# Minibinder variants against an SseB family protein

The target is an SseB family protein from Microbacterium.

Target sequence: MTEPTVVDLAILQAREQRLTMQTVLWTFAASTVYVPSGGDPGEDFRGFQPVYYPGASERVLAVFTDPDLASELDALAPWMVTFTGADLIRRMPAGEGLVVNAGSSVGFELPAAGLAAFRQELDAARGLAQS

Starting binder sequence: MSEREKASKEILDANEKQLKKEGKLDEDNFILEIMKKSNKKEKKIFEKFKDPDRLPKADNYLLGGFKFLGREEEVDYSDVEEEVKEVLND

Backbone model:
């Protein structure tokens, strides 16, 4: 049995309205997350081939809190890349959304507009911490 | 302490514990500091939107379509938009 991650616990609490979705995103940003890749990313990420699912208006990047949750993607995307959630969000191209733990009952989706709004908060927070 | 305050404290404590295990707590971690401040915003939102039907609308307004997997929700937040702006801009 795999222990739930802090992000998993935050998702569960927010589903029950005991935590805001904002706090889920900050927990995600603080955590190590896993991105399956169809190719070996290499040192400069030139081979990075993340998996995308269709979202409501734009594609969403597949991210997992535990690499075991990505097992359905093993054939398509046999490499696994780690990021902090904050670094992933900073590196993602504009106009894409995010899906965390696709195929699991403990997951969420955030479209590009919501992700852009959170990225602004993350950038502002980083600037304040440096002052 | 309400169930919401307990959940917020539990998640903050769990984040801090995990960062300590990973050796990242020795430096100022700006995300933990923001989470402490975000708990204040969270408390204001919970106090304003105590009705369980309204809380997801307020949260969704801030996040532009956040949704939990395994739930089909169409969320119209037009009736909370001004209230959320007031709570967060005071």

All structures and outcomes here are computed predictions, and none has been tested experimentally.

## The helices and the loop after helix 3

The first candidate introduces Leu19Glu/Met35Leu/Pro52Ala into the starting binder, and predicted binding is much weaker. Originally, Met35 in helix 2 rests against target Trp26, Leu19 in helix 1 grazes target Ala30, and the backbone of Pro52 in helix 3 hydrogen-bonds to target Gln17. The candidate cannot be placed reliably on the target, and no single mutation can be blamed.

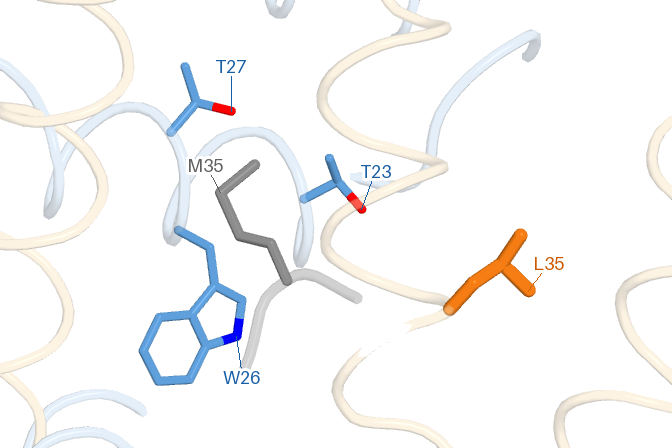
Met35Leu, overlaid on the earlier pose near target Thr23, Trp26 and Thr27, with the old side chain gray, the new one orange and target residues blue. In every panel, a dashed line is a polar contact in that particular model; the text follows the consensus of the predictions, so the two can differ.

Phe30Val/Leu63Gly/Leu69Ile, also made from the start, gives much weaker predicted binding and an uncertain pose. Phe30 in helix 2 originally covers target Leu122, Ala125, Arg126 and Ala129. In the binder's loop, Leu63 meets target Met21, Gln22 and Leu25, and Leu69 meets target Val99, Gly107 and Phe108. Shrinking two of these side chains plausibly removes too much nonpolar surface.

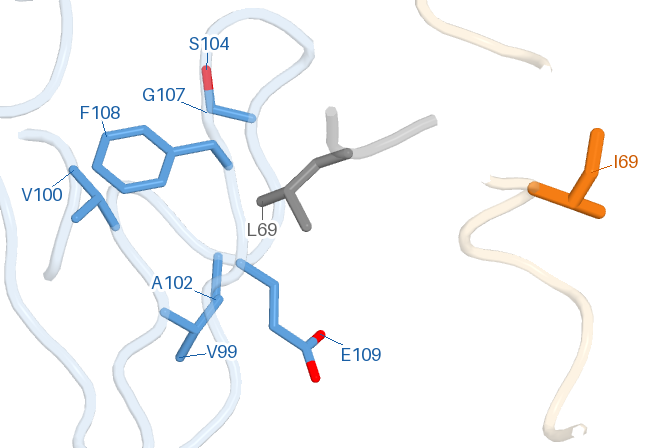
Leu69Ile, overlaid on the earlier pose near target Val99, Gly107 and Phe108.

With Pro56Lys in helix 3, predicted binding is stronger, and this candidate becomes the current lead. Proline lies against target Gln17, which lysine only brushes. Binder Leu69 gains contact with target Ala102, but binder Phe66 loses some packing, so the contacts do not explain the gain. Removing a proline may let the helix form more regularly.

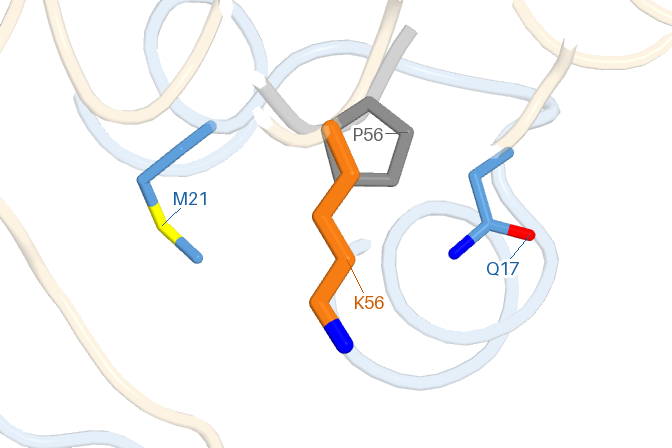
Pro56Lys beside target Gln17 and Met21.

Phe30Tyr/Asp59Phe/Leu63Glu makes predicted binding far weaker than the lead's, with no dependable pose. In the lead, Asp59 of helix 3 hydrogen-bonds to the backbone of target Met21, which a phenylalanine side chain cannot do. Glu63 would bring charge near target Leu25 and Leu110, and Tyr30 a hydroxyl near target Leu122. Any of these could contribute.

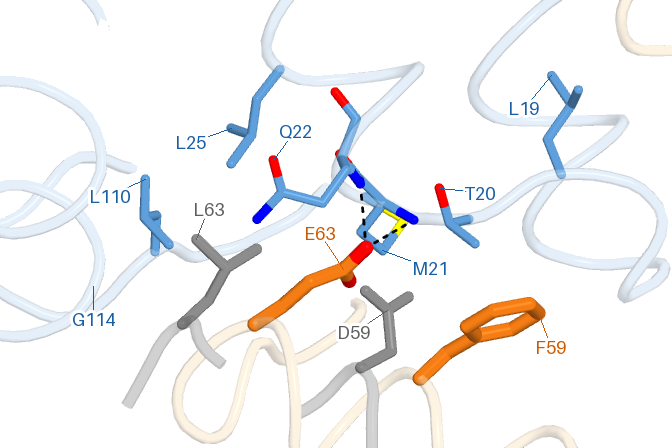
Leu63Glu and Asp59Phe near target Thr20, Met21, Gln22 and Leu25.

## Along helices 1 and 2

Ser8Tyr/Phe66Tyr leaves predicted binding about the same, so the lead is kept. In helix 1, Ser8 scarcely reaches target Leu19, whereas tyrosine lies against both it and target Thr23. In the loop, either ring at position 66 contacts target Met21 and Leu110. Binder Glu42 loses its hydrogen bond to the backbone of target Thr20, perhaps offsetting the added packing.

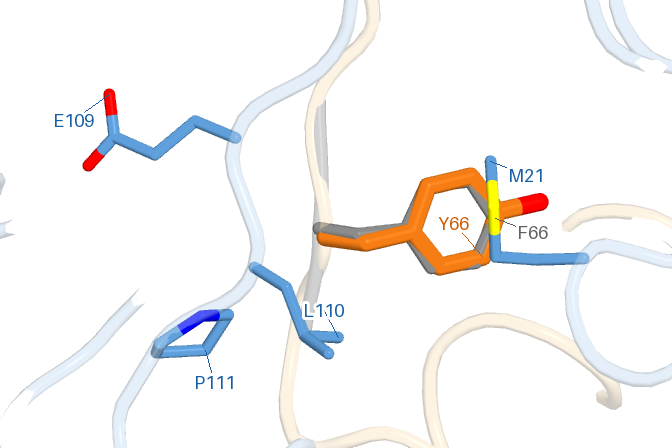
Phe66Tyr beside target Met21, Leu110 and Pro111.

For Ser8Ala/Phe30Trp, predicted binding is essentially unchanged, and neither mutation is retained. Alanine remains at the margin of target Leu19, and tryptophan covers the same target residues as phenylalanine. That patch appears to accept a larger ring without rewarding it.

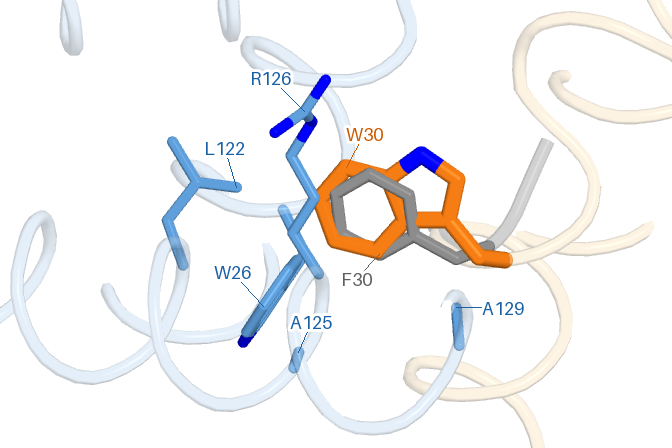
Phe30Trp beside target Leu122, Ala125, Arg126 and Ala129.

Ala14Tyr weakens predicted binding sharply. Ala14 in helix 1 sits against target Val6, and with tyrosine there is no reliable placement of the binder. The likely reason is that a space suited to a methyl group cannot hold an aromatic ring.

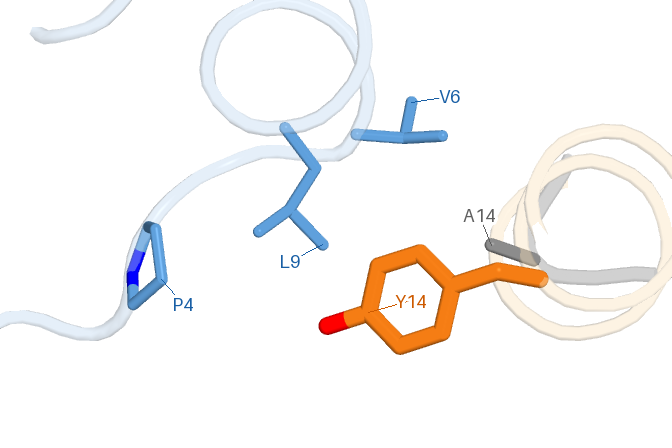
Ala14Tyr near target Pro4, Val6 and Leu9.

With Ile31Asp in helix 2, predicted binding is weaker. Isoleucine occupies a nonpolar patch formed by target Trp26, Ala29 and Ala30. Aspartate instead forms a salt bridge with target Arg126, while binder Phe30 loses its packing against target Leu122, Ala125 and Arg126. The charge pair apparently fails to repay the lost hydrophobic contact.

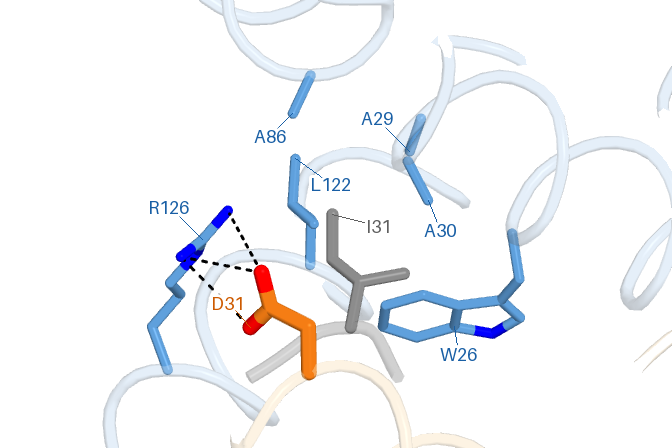
Ile31Asp among target Trp26, Ala29, Ala30 and Arg126.

## Helix 2 and the loop around position 64

Asn39Leu/Gly64Lys gives much stronger predicted binding, and both mutations join Pro56Lys in the current lead. Asn39 in helix 2 has no persistent partner on the target, whereas leucine rests on target Thr23. In the loop, Lys64 skims target Pro111 and Gly114 as glycine does, and also target Leu110. Added nonpolar contact or a less flexible loop may help, but their effects cannot be separated.

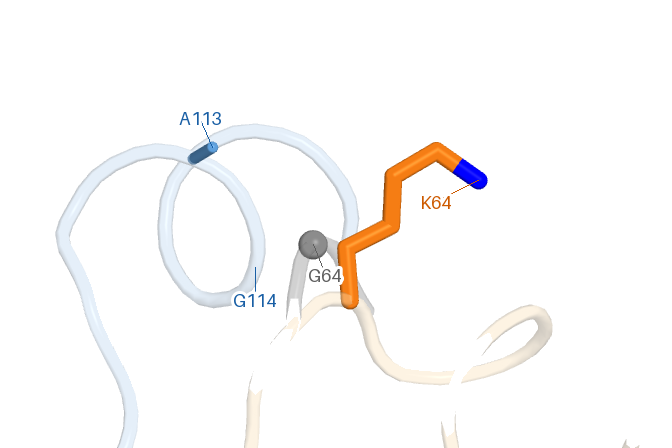
Gly64Lys near target Ala113 and Gly114.

The Ile31Met/Leu39Tyr candidate is predicted to bind more weakly than the new lead. Methionine keeps target Ala30 but exchanges target Ala29 for Trp26, and tyrosine loses leucine's contact with target Thr23. Binder Phe30 also parts from target Leu122. Helix 2 may therefore depend on side-chain shape as well as hydrophobicity.

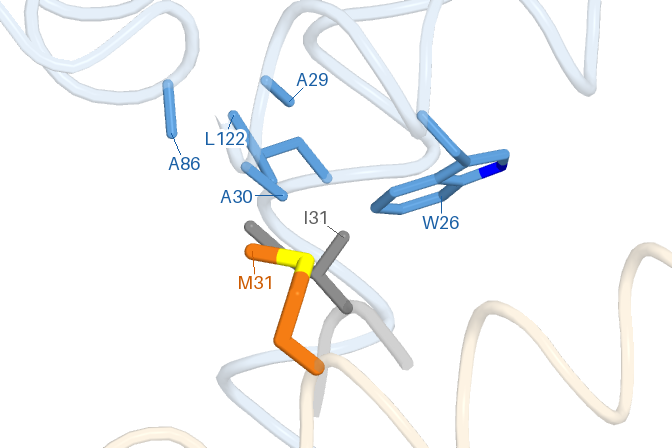
Ile31Met beside target Trp26, Ala29 and Ala30.

After Phe46Arg/Lys64Tyr, predicted binding is far weaker. Phe46 in helix 2 spans target Gln17 through Thr20, while arginine makes no lasting contact, possibly being repelled by target Arg18. Tyr64 packs widely, reaching target Leu25 and Phe118 and hydrogen-bonding to target Glu121. Even so, the pair fares badly, which suggests that Phe46 matters more.

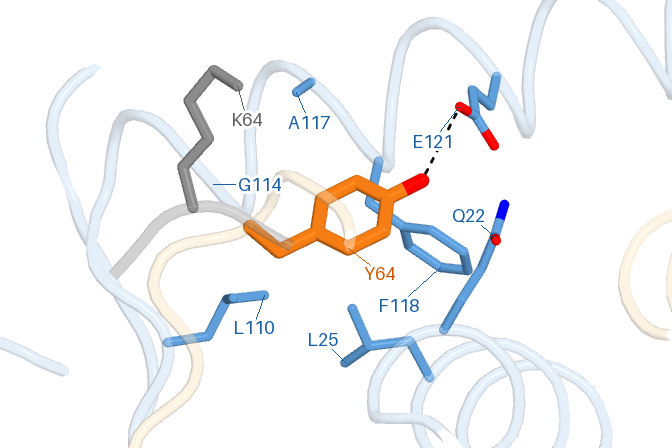
Lys64Tyr among target Gln22, Leu25, Phe118 and Glu121.

Asp28Leu/Leu63Val/Arg71Glu strengthens predicted binding, and all three mutations enter the current lead. Asp28 in helix 2 only grazes target Ala129, whereas leucine settles on target Ala30. Val63 preserves the loop's contact with target Met21 and Leu25. Further along the loop, Glu71 replaces an unengaged arginine and forms a salt bridge with target Arg15. Better packing and charge matching are both plausible causes.

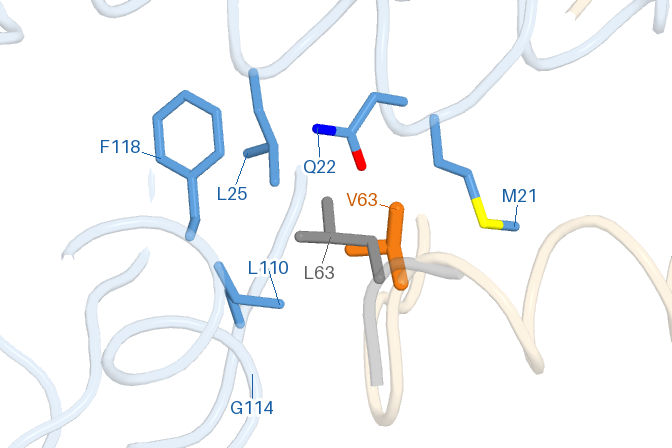
Leu63Val beside target Met21, Gln22 and Leu25.

## Loop position 69 and the surface around target Thr20

With Arg4Glu/Asp59Val/Leu69Tyr, predicted binding is much weaker. Position 4 in helix 1 loses its hydrogen bond to the backbone of target Gln17, and position 59 loses its bond to the backbone of target Met21. Tyr69 keeps the main-chain pairing with target Gly107, so the lost polar contacts seem the likelier cause.

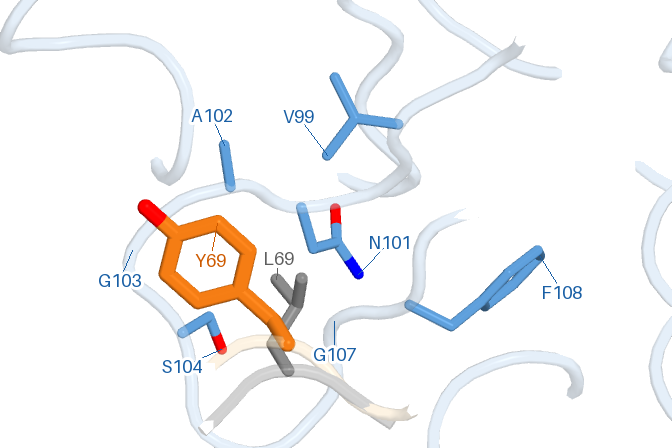
Leu69Tyr near target Val99, Ala102, Gly103 and Gly107.

Ser8Ala/Phe30Trp/Leu69Pro has little effect on predicted binding, and the lead stands. Ala8 and Trp30 again reproduce the existing contacts. Proline gives up the hydrogen bond to target Gly107 and the packing against target Val99 and Phe108, lying against target Ser105 and Gly107. Position 69 thus appears permissive.

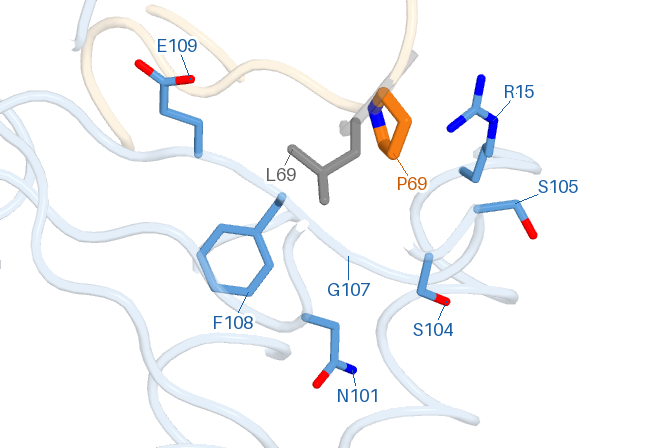
Leu69Pro near target Arg15, Ser105 and Gly107.

Glu22Asp/Glu42Ser is level with the lead in predicted binding and is not carried forward. The shorter Asp22 in helix 1 loses a hydrogen bond to target Thr32. Ser42 in helix 2 still hydrogen-bonds to target Thr20, but no longer to its backbone or to target Thr23. The missing bonds seem dispensable, perhaps because water can replace them.

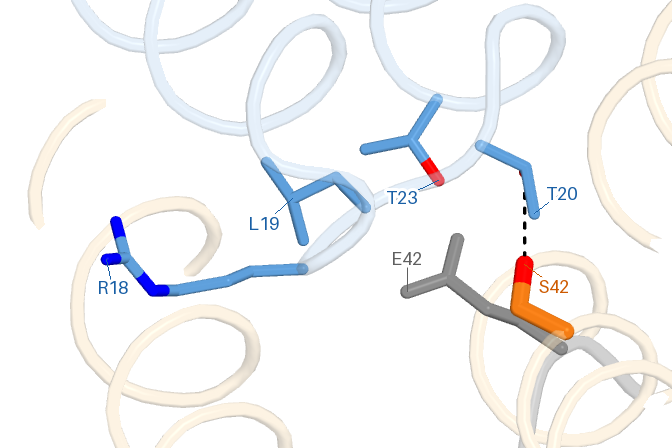
Glu42Ser beside target Leu19, Thr20 and Thr23.

Leu39Val/Phe46Asn/Asp59Leu produces far weaker predicted binding and no trustworthy pose. It removes both the ring lying across target Gln17 through Thr20 and the carboxylate bonded to target Met21. Leu39 touches the target only lightly in this lead, making the other two mutations the more probable causes.

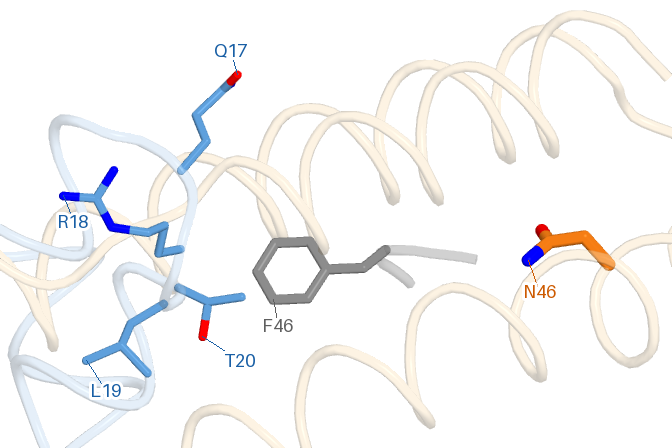
Phe46Asn, overlaid on the earlier pose near target Gln17, Arg18, Leu19 and Thr20.

With Leu69Arg, predicted binding is about the same, so leucine stays. Arginine retains leucine's packing and backbone hydrogen bonds and adds a salt bridge with target Glu109. Meanwhile, the bridge between binder Glu71 and target Arg15 disappears, so one charge pair may simply substitute for another.

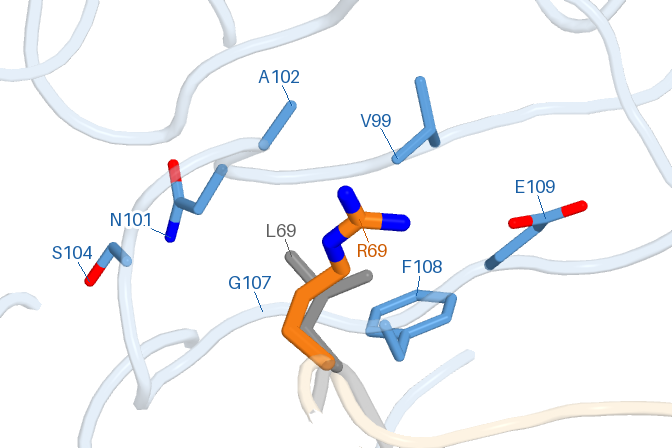
Leu69Arg beside target Val99, Phe108 and Glu109.

Phe46Ile/Asp59Gly greatly weakens predicted binding. Isoleucine keeps only a glancing contact with target Arg18, and glycine loses the hydrogen bond to target Met21 along with most of aspartate's packing. Binder Glu42 also loses contacts nearby. Both mutations loosen the hold on the same stretch of target, and glycine may additionally destabilize helix 3.

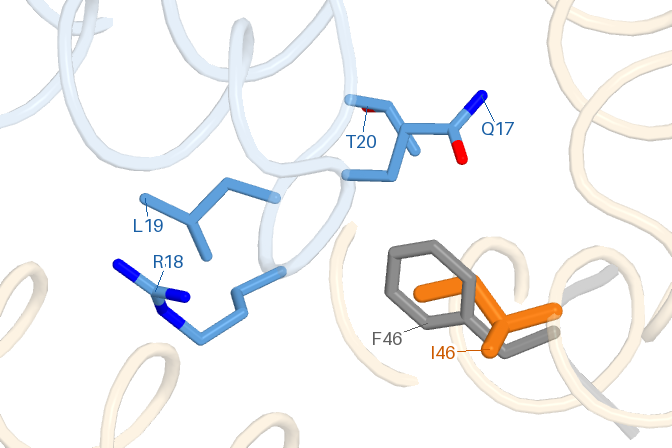
Phe46Ile near target Gln17, Arg18, Leu19 and Thr20.

Arg4Gln/Leu69Trp yields comparable predicted binding, leaving the lead in place. Gln4 preserves arginine's hydrogen bond to the backbone of target Gln17, suggesting that a donor suffices without positive charge. Trp69 keeps the pairing with target Gly107 and reaches target Tyr53, Ala102 and Gly103, while the bonds from binder positions 69 and 71 to target Arg15 are lost.

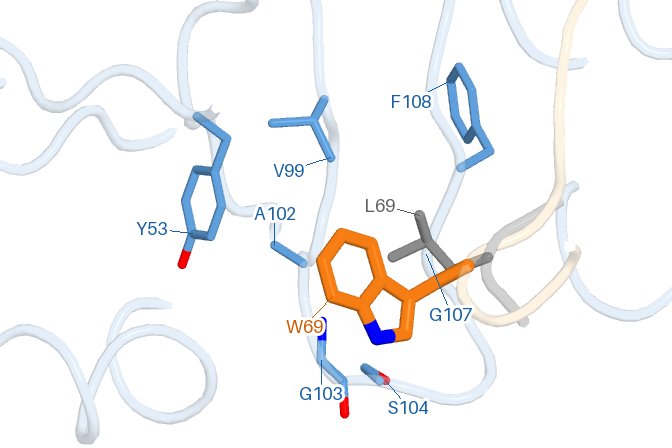
Leu69Trp among target Tyr53, Val99, Ala102 and Gly107.

## The interface as a whole

The best design carries Asp28Leu/Asn39Leu/Pro56Lys/Leu63Val/Gly64Lys/Arg71Glu, and its predicted binding is much stronger than that of the start, with a confidently modelled interface.

Final binder sequence: MSEREKASKEILDANEKQLKKEGKLDELNFILEIMKKSLKKEKKIFEKFKDPDRLKKADNYLVKGFKFLGEEEEVDYSDVEEEVKEVLND

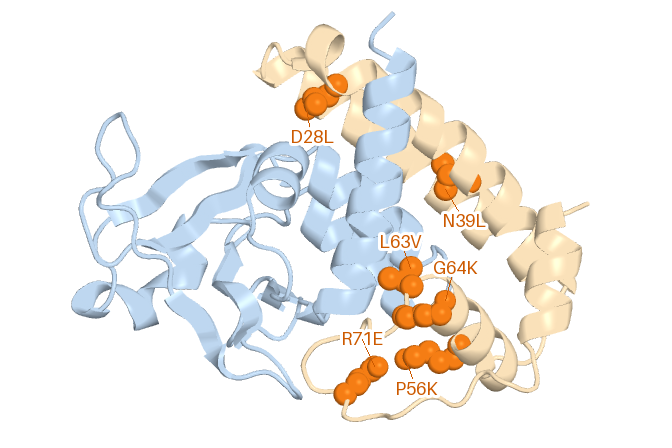
The final complex, with the target pale blue, the binder pale orange and side chains that differ from the start as orange spheres.

The predictions favor a binder that holds target Gln17 through Met21 with an aromatic ring at position 46, a hydrogen-bonding aspartate at 59 and a donor such as arginine or glutamine at 4. Every candidate replacing Phe46 or Asp59 has much weaker predicted binding, although neither is mutated alone. Nonpolar packing appears to supply the rest: isoleucine at 31 against target Trp26 and Ala30, phenylalanine or tryptophan at 30 against target Leu122, and valine or leucine at 63 with an aromatic residue at 66 around target Met21.

Lysine is favored over proline at binder position 56. Leu39 with Lys64, and Leu28 with Val63 and Glu71, are supported only as groups. Binder positions 8, 22, 42 and 69 tolerate some variation without evident gain. The predictions argue against bulk at 14, negative charge at 31, and giving up the contacts around target Thr20 for new ones elsewhere.